Sequence edits in a nanobody against an antibiotic biosynthesis monooxygenase

Target, an antibiotic biosynthesis monooxygenase from Holophaga: MIAIVANLHARPGEAPGLEAALRTMVRESCQEPGTLAYGFCREGDAFVVTEYYADESACKAHSEGPALKAFFGKAAPLLADAPVIFQAPLVDGFGFGAPKAH

Starting nanobody binder, numbered sequentially along the chain: QVQLQESGGGLVQAGGSLRLSCAASGSLLPDMKMDWDRQAPGKQRELVATIKPGDGIKYADSVKGRFTISRDNAKNTVYLQMNSLKPEDTAVYYCNAMVKLTDNMYALYWGQGTQVTVSS

Here is the predicted structure of the unmutated complex.
Amino acid sequence: MIAIVANLHARPGEAPGLEAALRTMVRESCQEPGTLAYGFCREGDAFVVTEYYADESACKAHSEGPALKAFFGKAAPLLADAPVIFQAPLVDGFGFGAPKAH
Amino acid sequence: QVQLQESGGGLVQAGGSLRLSCAASGSLLPDMKMDWDRQAPGKQRELVATIKPGDGIKYADSVKGRFTISRDNAKNTVYLQMNSLKPEDTAVYYCNAMVKLTDNMYALYWGQGTQVTVSS
Repeated sequence: MIAIVANLHARPGEAPGLEAALRTMVRESCQEPGTLAYGFCREGDAFVVTEYYADESACKAHSEGPALKAFFGKAAPLLADAPVIFQAPLVDGFGFGAPKAH
Repeated sequence: QVQLQESGGGLVQAGGSLRLSCAASGSLLPDMKMDWDRQAPGKQRELVATIKPGDGIKYADSVKGRFTISRDNAKNTVYLQMNSLKPEDTAVYYCNAMVKLTDNMYALYWGQGTQVTVSS
């Protein structure tokens, strides 16, 4: 299982557009078989995305997939800074077998 | 902080050539994975070419033998030489970078894009 935490920062006034793009990303990621969980939170212009994948192959399928490419096309002009991504094997956790509701 | 700027796009007749440039500031190119993507109107963005640390190179099947990715470390610039251009190569071309910060952390960068138009 692979975990990702992504830090994004919207330009002033662009946070609503970035949130809309991330809501689309949540719906599209829900359709990906190997994506176990995908969510985000927001405080002002700061966004944190939390992502969990079944294995490295599933993680690669998401990172090279059409949903993420479409997201960057919409989001790139909205960002103040480069996204910073933490990615590692999950050491411990629970709740990843829950049915997806989107 | 890395900043990417594409240039070299324009209008060209079919069979012609263009060279795209992606100038990177603030970091050394050998430490970055660099991609050229393209997006035609009404189409999904697609990978065109990749150059990885250690000069690993990959191309999309639709451009193999016609396009060449290269880098000039002295100028901190990645190039896409596009030969034998076809109308279906018409798109906005974007450069993207992945900069490894640690074994488990990286930053993503992208350029603003440059328009390539190939007329018949």

All structures are computed, and the effect of each edit is inferred from those predictions rather than measured.

Step 1. The binder changes K to R at position 58 (CDR2) and Y to H at position 106 (CDR3). K58 has no stable contact, while Y106 packs and pairs backbones with target I85 and hydrogen-bonds to Q87. The edits yield a binder predicted to grip more firmly than the start, and it becomes the current lead. H106 keeps only the backbone pairing. R58 forms a salt bridge with target E64, a plausible source of the gain despite the like-charged target K60 nearby.

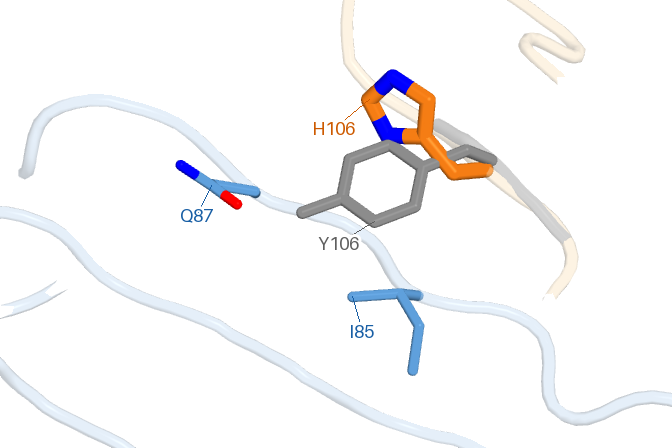
Y to H at position 106 beside target I85 and Q87, with the old side chain gray, the new one orange and target residues blue. Here and below, any dashes link polar atoms that lie close in one sampled model; a bond that most other predictions lack is treated as absent in the text.

Step 2. The edits are K to Y at position 52 (CDR2) and, in CDR3, M to L at 98, D to E at 103 and N to H at 104. Only N104 has stable contacts, packing on target F86 and hydrogen-bonding to the Q87 backbone. In this variant the predicted interaction is strengthened, and all four edits carry forward. Y52 lies against target K60 and E64 and hydrogen-bonds to E64. H104 adds packing on target A88, L98 grazes I85, and E103 stays free. Binder D35 also gains a salt bridge with target K69. The broader interface probably helps, though no edit is isolated.

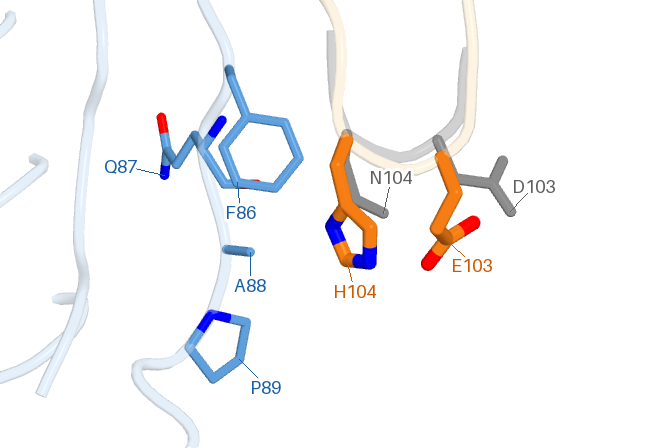
N to H at position 104 and D to E at 103, with target F86, Q87, A88 and P89.

Step 3. The edits are D to I at position 31 (CDR1), which has no stable contact, and M to V at 105 (CDR3), which packs on target F86. Calculations indicate that the pair favors complex formation, making this the current lead. I31 remains free, and V105 only brushes target V84, I85 and F86. Binder framework residues R45 and L47 gain packing on target F72 and E64, respectively, but binder K33 loses a salt bridge with E64. These contacts do not clearly explain the gain.

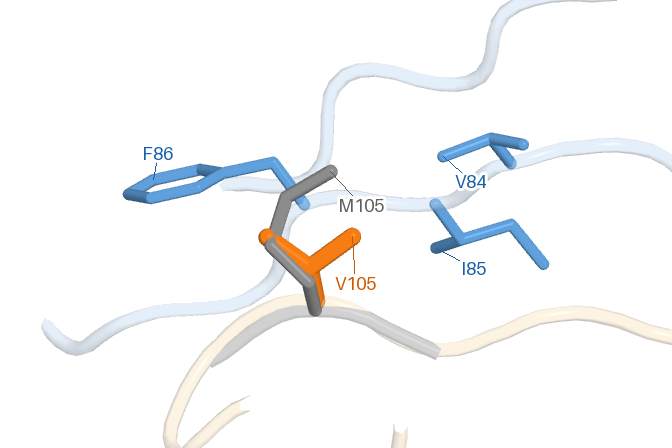
M to V at position 105, with target V84, I85 and F86.

Step 4. The edits are Y to W at position 52, R to H at 58, H to N at 104 and Y to V at 109 (CDR3). The old residues contact target K60 and E64 (Y52), E64 (R58), F86 through A88 (H104) and A82 (Y109). Following these edits, the target is expected to be bound worse than by the current lead, which stays. W52 adds packing on target S63, but H58 lacks the salt bridge, N104 loses A88 and V109 scarcely reaches A82. The losses apparently outweigh the addition.

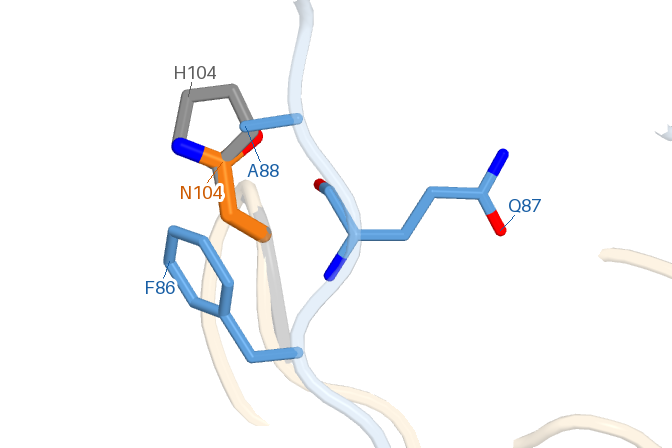
H to N at position 104, with target F86, Q87 and A88.

Step 5. The edits are Y to E at position 52, V to R at 105, L to K at 108 (CDR3) and Y to K at 109. Y52 meets target K60 and E64, V105 brushes V84 through F86, L108 packs on F72 and P83, and Y109 rests on A82. With these edits, predicted binding falls sharply, and they are dropped. No reliable pose emerges, so contacts cannot be read. Charges placed against largely nonpolar surface are a possible cause.

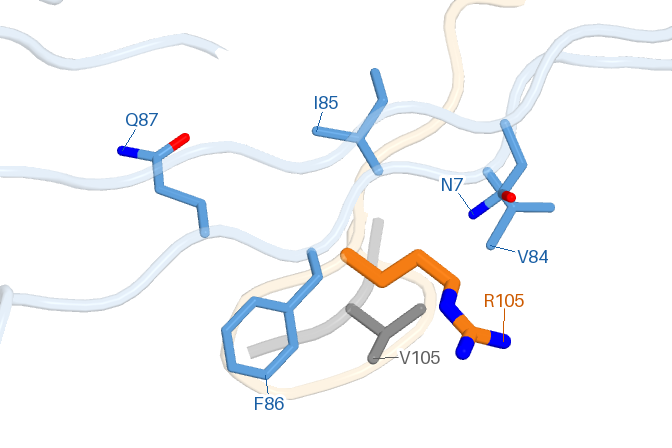
V to R at position 105, overlaid on the earlier pose, with target N7 and V84 through Q87.

Step 6. The edits are T to V at position 50 (CDR2), Y to S at 52, L to W at 108 and Y to N at 109. T50 grazes target E64, Y52 hydrogen-bonds to it, and L108 and Y109 cover target F72, P83 and A82. The resulting binder is predicted to grip far less firmly and is discarded. V50 packs on E64, but S52 loses contact, W108 no longer packs on P83 and N109 hardly meets A82. New salt bridges elsewhere evidently fail to offset the lost packing.

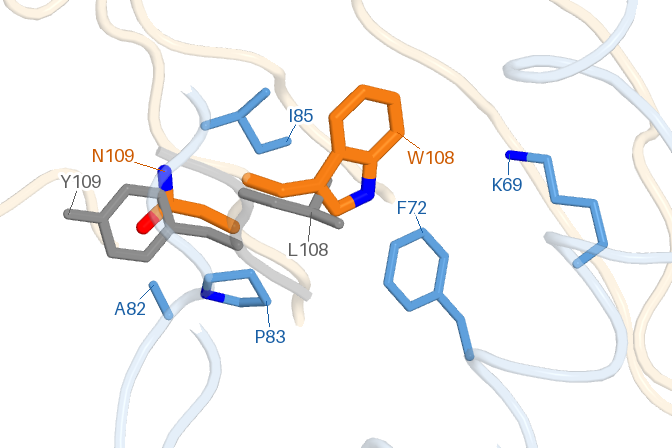
L to W at position 108 and Y to N at 109, with target K69, F72, A82, P83 and I85.

Step 7. The edits are Y to S at position 52 and Y to R at 109, replacing rings that lie on target K60 and A82, respectively. In this variant the modelled interaction is greatly weakened, and the current lead stays. R109 still packs on A82, whereas S52 makes no lasting contact. Serine is probably too short to reach the target helix, though the new charge may also matter.

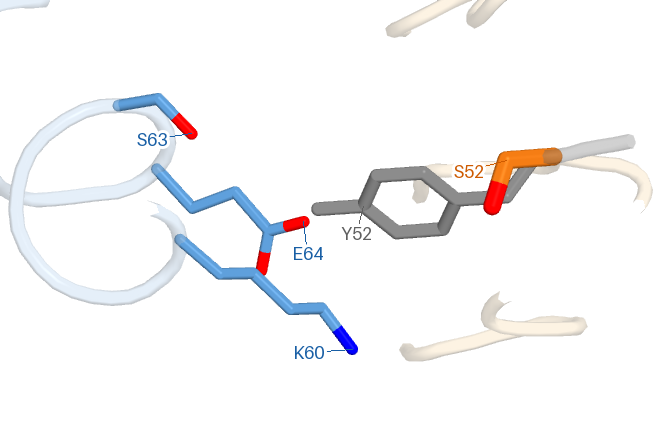
Y to S at position 52, with target K60, S63 and E64.

Step 8. The edits are Y to R at position 52, which contacts target K60 and E64, and H to Y at 106, which pairs with the I85 backbone. Calculations indicate that they strongly disfavor complex formation, and neither is kept. The placement is too uncertain to assign contacts. Y106 is accommodated in the starting design, so suspicion falls more on R52, which could be repelled by target K60.

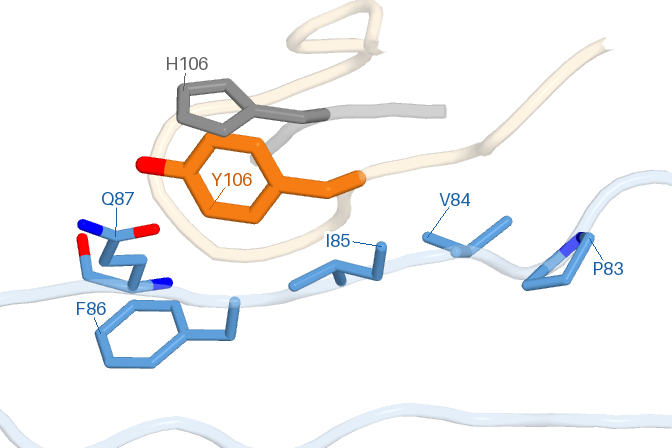
H to Y at position 106, overlaid on the earlier pose, with target P83 through Q87.

Step 9. The edits are T to S at position 50, which grazes target E64, and Y to E at 109, which packs on A82. Afterward, the target is expected to be bound less well than by the current lead, which is retained. S50 still grazes E64, but E109 makes only marginal contact with A82, and binder W110 comes off target F72. A carboxylate seems a poor substitute for a ring on this nonpolar patch.

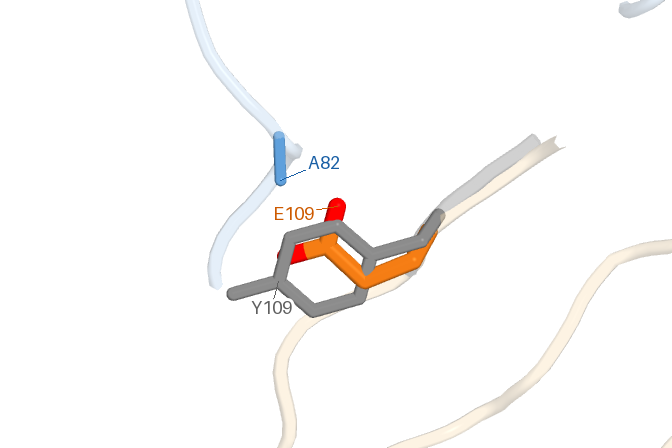
Y to E at position 109, with target A82.

Step 10. The edits are D to S at position 35 (CDR1), salt-bridged to target K69, and A to S at 107 (CDR3), lightly touching P83. With both made, predicted binding drops steeply, and the pair is set aside. S107 gains a hydrogen bond to the P83 backbone, but neutral S35 only skims K69, and binder R45 and N96 leave target F72. The missing salt bridge is a likely contributor.

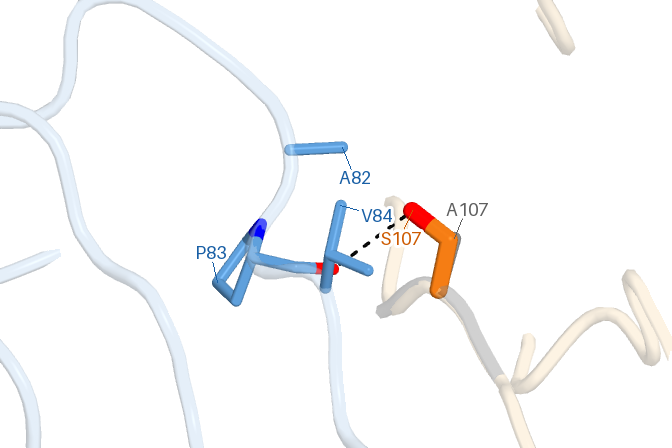
A to S at position 107, with target A82, P83 and V84.

Step 11. The edits are D to R at position 35, Y to F at 52, V to D at 105 and H to F at 106. D35 pairs with target K69, Y52 meets K60 and E64, and V105 and H106 run along the strand around I85. This yields a binder with a far weaker predicted grip, which is not kept. The model finds no dependable pose. R35 would put a positive charge beside target K69, one of several possible causes.

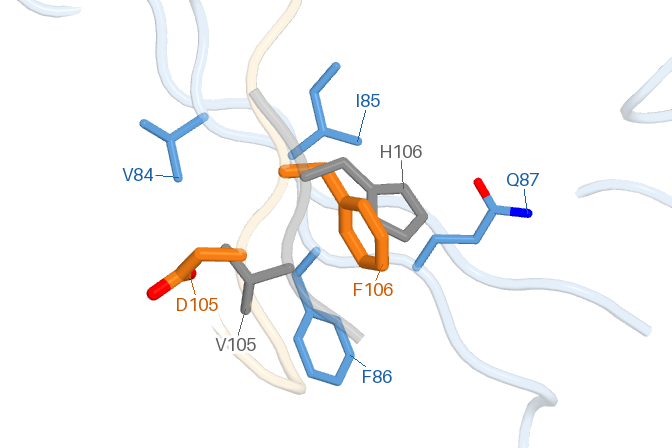
H to F at position 106 and V to D at 105, overlaid on the earlier pose, with target V84 through Q87.

Step 12. The edits are Y to F at position 52, which hydrogen-bonds to target E64, and L to M at 108, which packs on F72 and P83. In this variant the predicted interaction is much weakened, leaving the current lead in place. F52, lacking the hydroxyl, loses that bond and only grazes K60 and E64. M108 keeps its backbone bond to P83 but loses the packing there. Either conservative edit could be responsible.

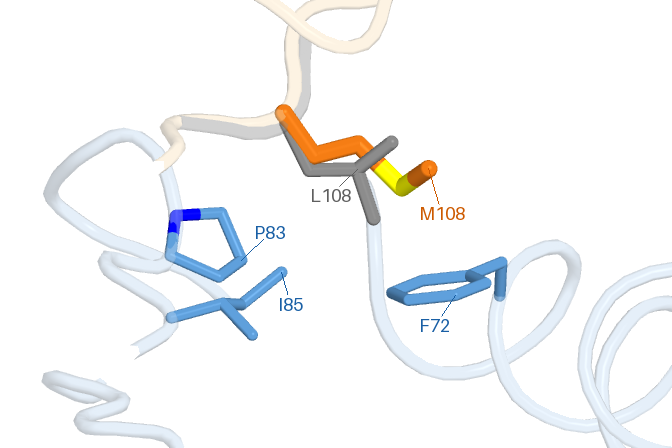
L to M at position 108, with target F72, P83 and I85.

Step 13. The edits are K to L at position 33 (CDR1), Y to N at 52, N to Y at 96 (CDR3) and H to F at 106. K33 sits near the like-charged target K69, Y52 meets K60 and E64, N96 packs on F72, and H106 pairs with I85. Calculations indicate that the set disfavors complex formation, and it is dropped. Y96 and F106 preserve the old contacts, while L33 and N52 make none that last. Relieving the repulsion may only partly offset the lost tyrosine contacts.

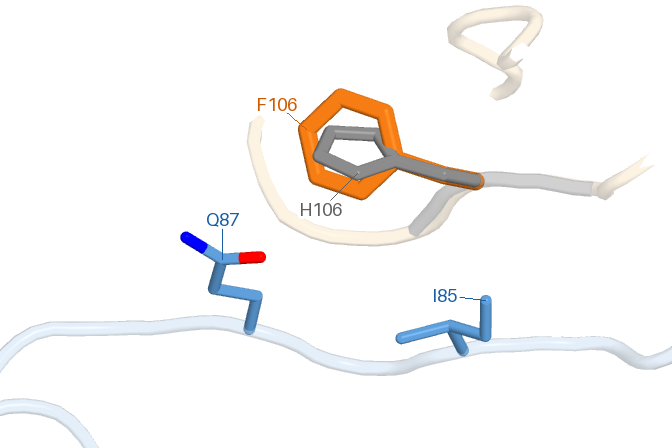
H to F at position 106, with target I85 and Q87.

Step 14. The edits are Y to I at position 52, which contacts target K60 and E64, and Y to H at 109, which packs on A82. The target is then expected to be bound far worse than by the current lead, which stands. H109 holds on to A82, but I52 merely brushes K60 and cannot hydrogen-bond to E64. Nonpolar bulk alone appears insufficient at position 52.

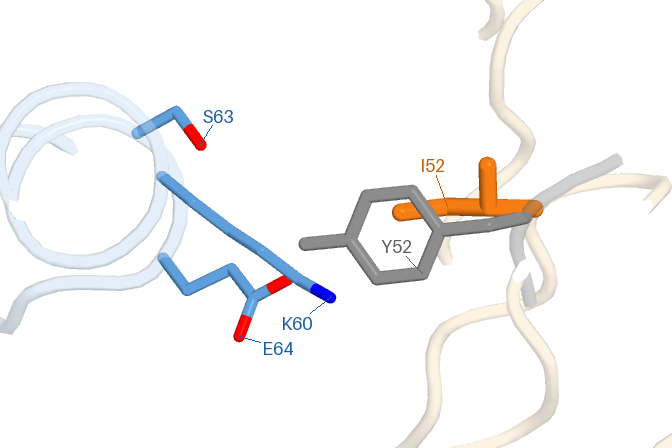
Y to I at position 52, with target K60, S63 and E64.

Step 15. The edits are V to I at position 105, H to F at 106, A to Y at 107 and L to F at 108. The old segment follows target P83 through F86, with backbone bonds from H106 and L108. With these edits, computed binding goes down sharply, and none is kept. The pose changes: F106 packs on target F72, A82, P83 and I85, F108 moves to A80 and D81, and both backbone bonds vanish. The added bulk may push the loop out of register.

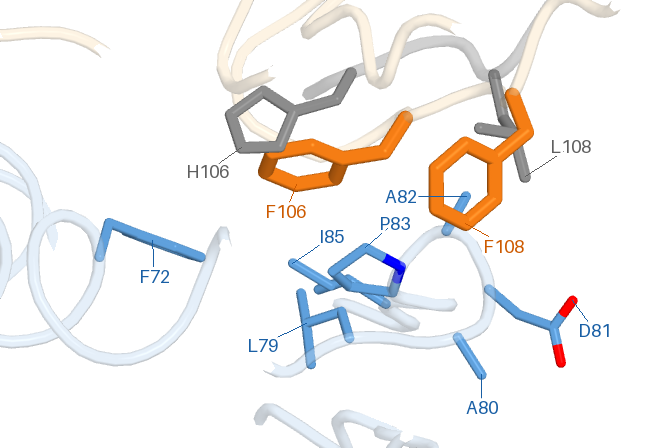
L to F at position 108 and H to F at 106, with the old binder overlaid on the new pose and target F72, L79 through P83, and I85.

Step 16. The edits are R to H at position 58, salt-bridged to target E64, and L to W at 108, packed on F72 and P83. They yield a binder predicted to grip less firmly than the current lead, which remains. W108 keeps the old contacts and adds target I85, while H58 touches E64 without a salt bridge. As in step 4, losing that charge pair may outweigh extra packing.

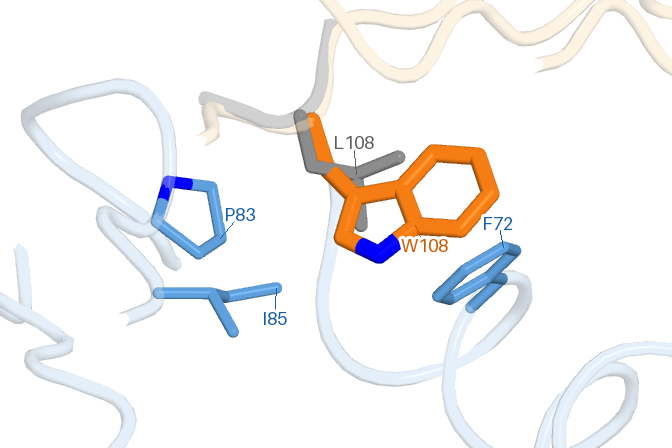
L to W at position 108, with target F72, P83 and I85.

Step 17. The edits are D to H at position 35 and R to K at 58, residues that form salt bridges with target K69 and E64, respectively. In this variant the predicted interaction is greatly weakened, and the edits are discarded. K58 keeps its salt bridge, whereas H35 offers K69 only a hydrogen bond. Together with steps 10 and 11, this suggests that position 35 needs a negative charge.

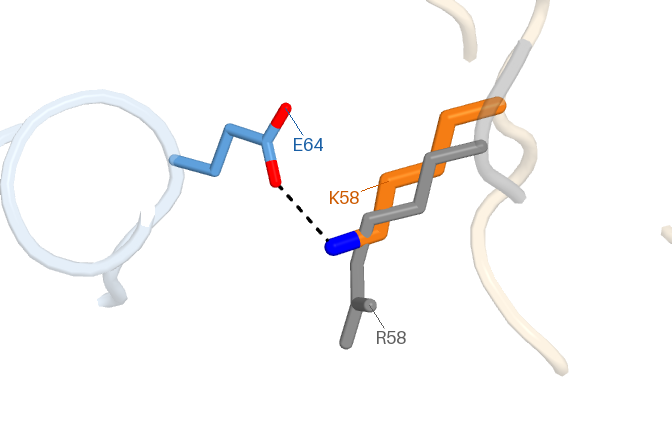
R to K at position 58, with target E64.

The best design comes from step 3 and is predicted to bind far better than the start, with a confidently modelled interface. It carries I31, Y52, R58, L98, E103, H104, V105 and H106.

Final sequence: QVQLQESGGGLVQAGGSLRLSCAASGSLLPIMKMDWDRQAPGKQRELVATIYPGDGIRYADSVKGRFTISRDNAKNTVYLQMNSLKPEDTAVYYCNALVKLTEHVHALYWGQGTQVTVSS

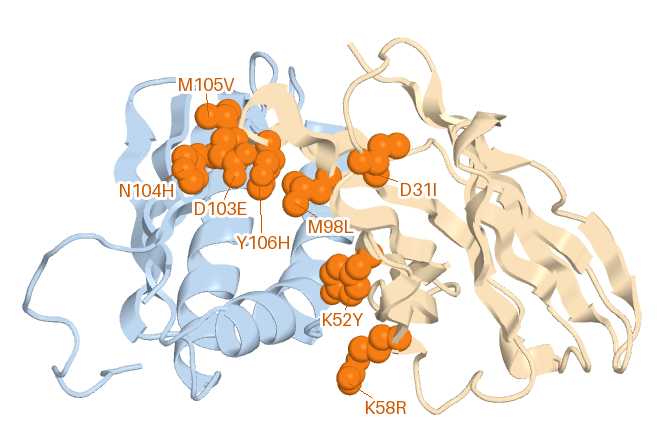
The final complex, with the target pale blue, the binder pale orange and side chains that differ from the start as orange spheres.

Along the target's helical face, the predictions favor acidic binder residues at positions 35 and 37 opposite K69, arginine at 58 opposite E64, and tyrosine at 52, whose ring packs on K60 while its hydroxyl can bond to E64. Every replacement of Y52 belongs to a variant with weaker predicted binding, although none is tested alone.

On the target's strand and adjoining loop, they favor a CDR3 whose backbone at 104, 106 and 108 pairs with target Q87, I85 and P83, respectively. Binder H104 covers target F86 and A88, and Y109 covers A82. Binder L108 and framework W110 supply nonpolar packing on F72 and P83, with R45 and N96 also resting on F72. The predictions argue against removing the salt bridges, adding charges at 105, 108 or 109, and crowding positions 105 through 108 with several larger side chains at once.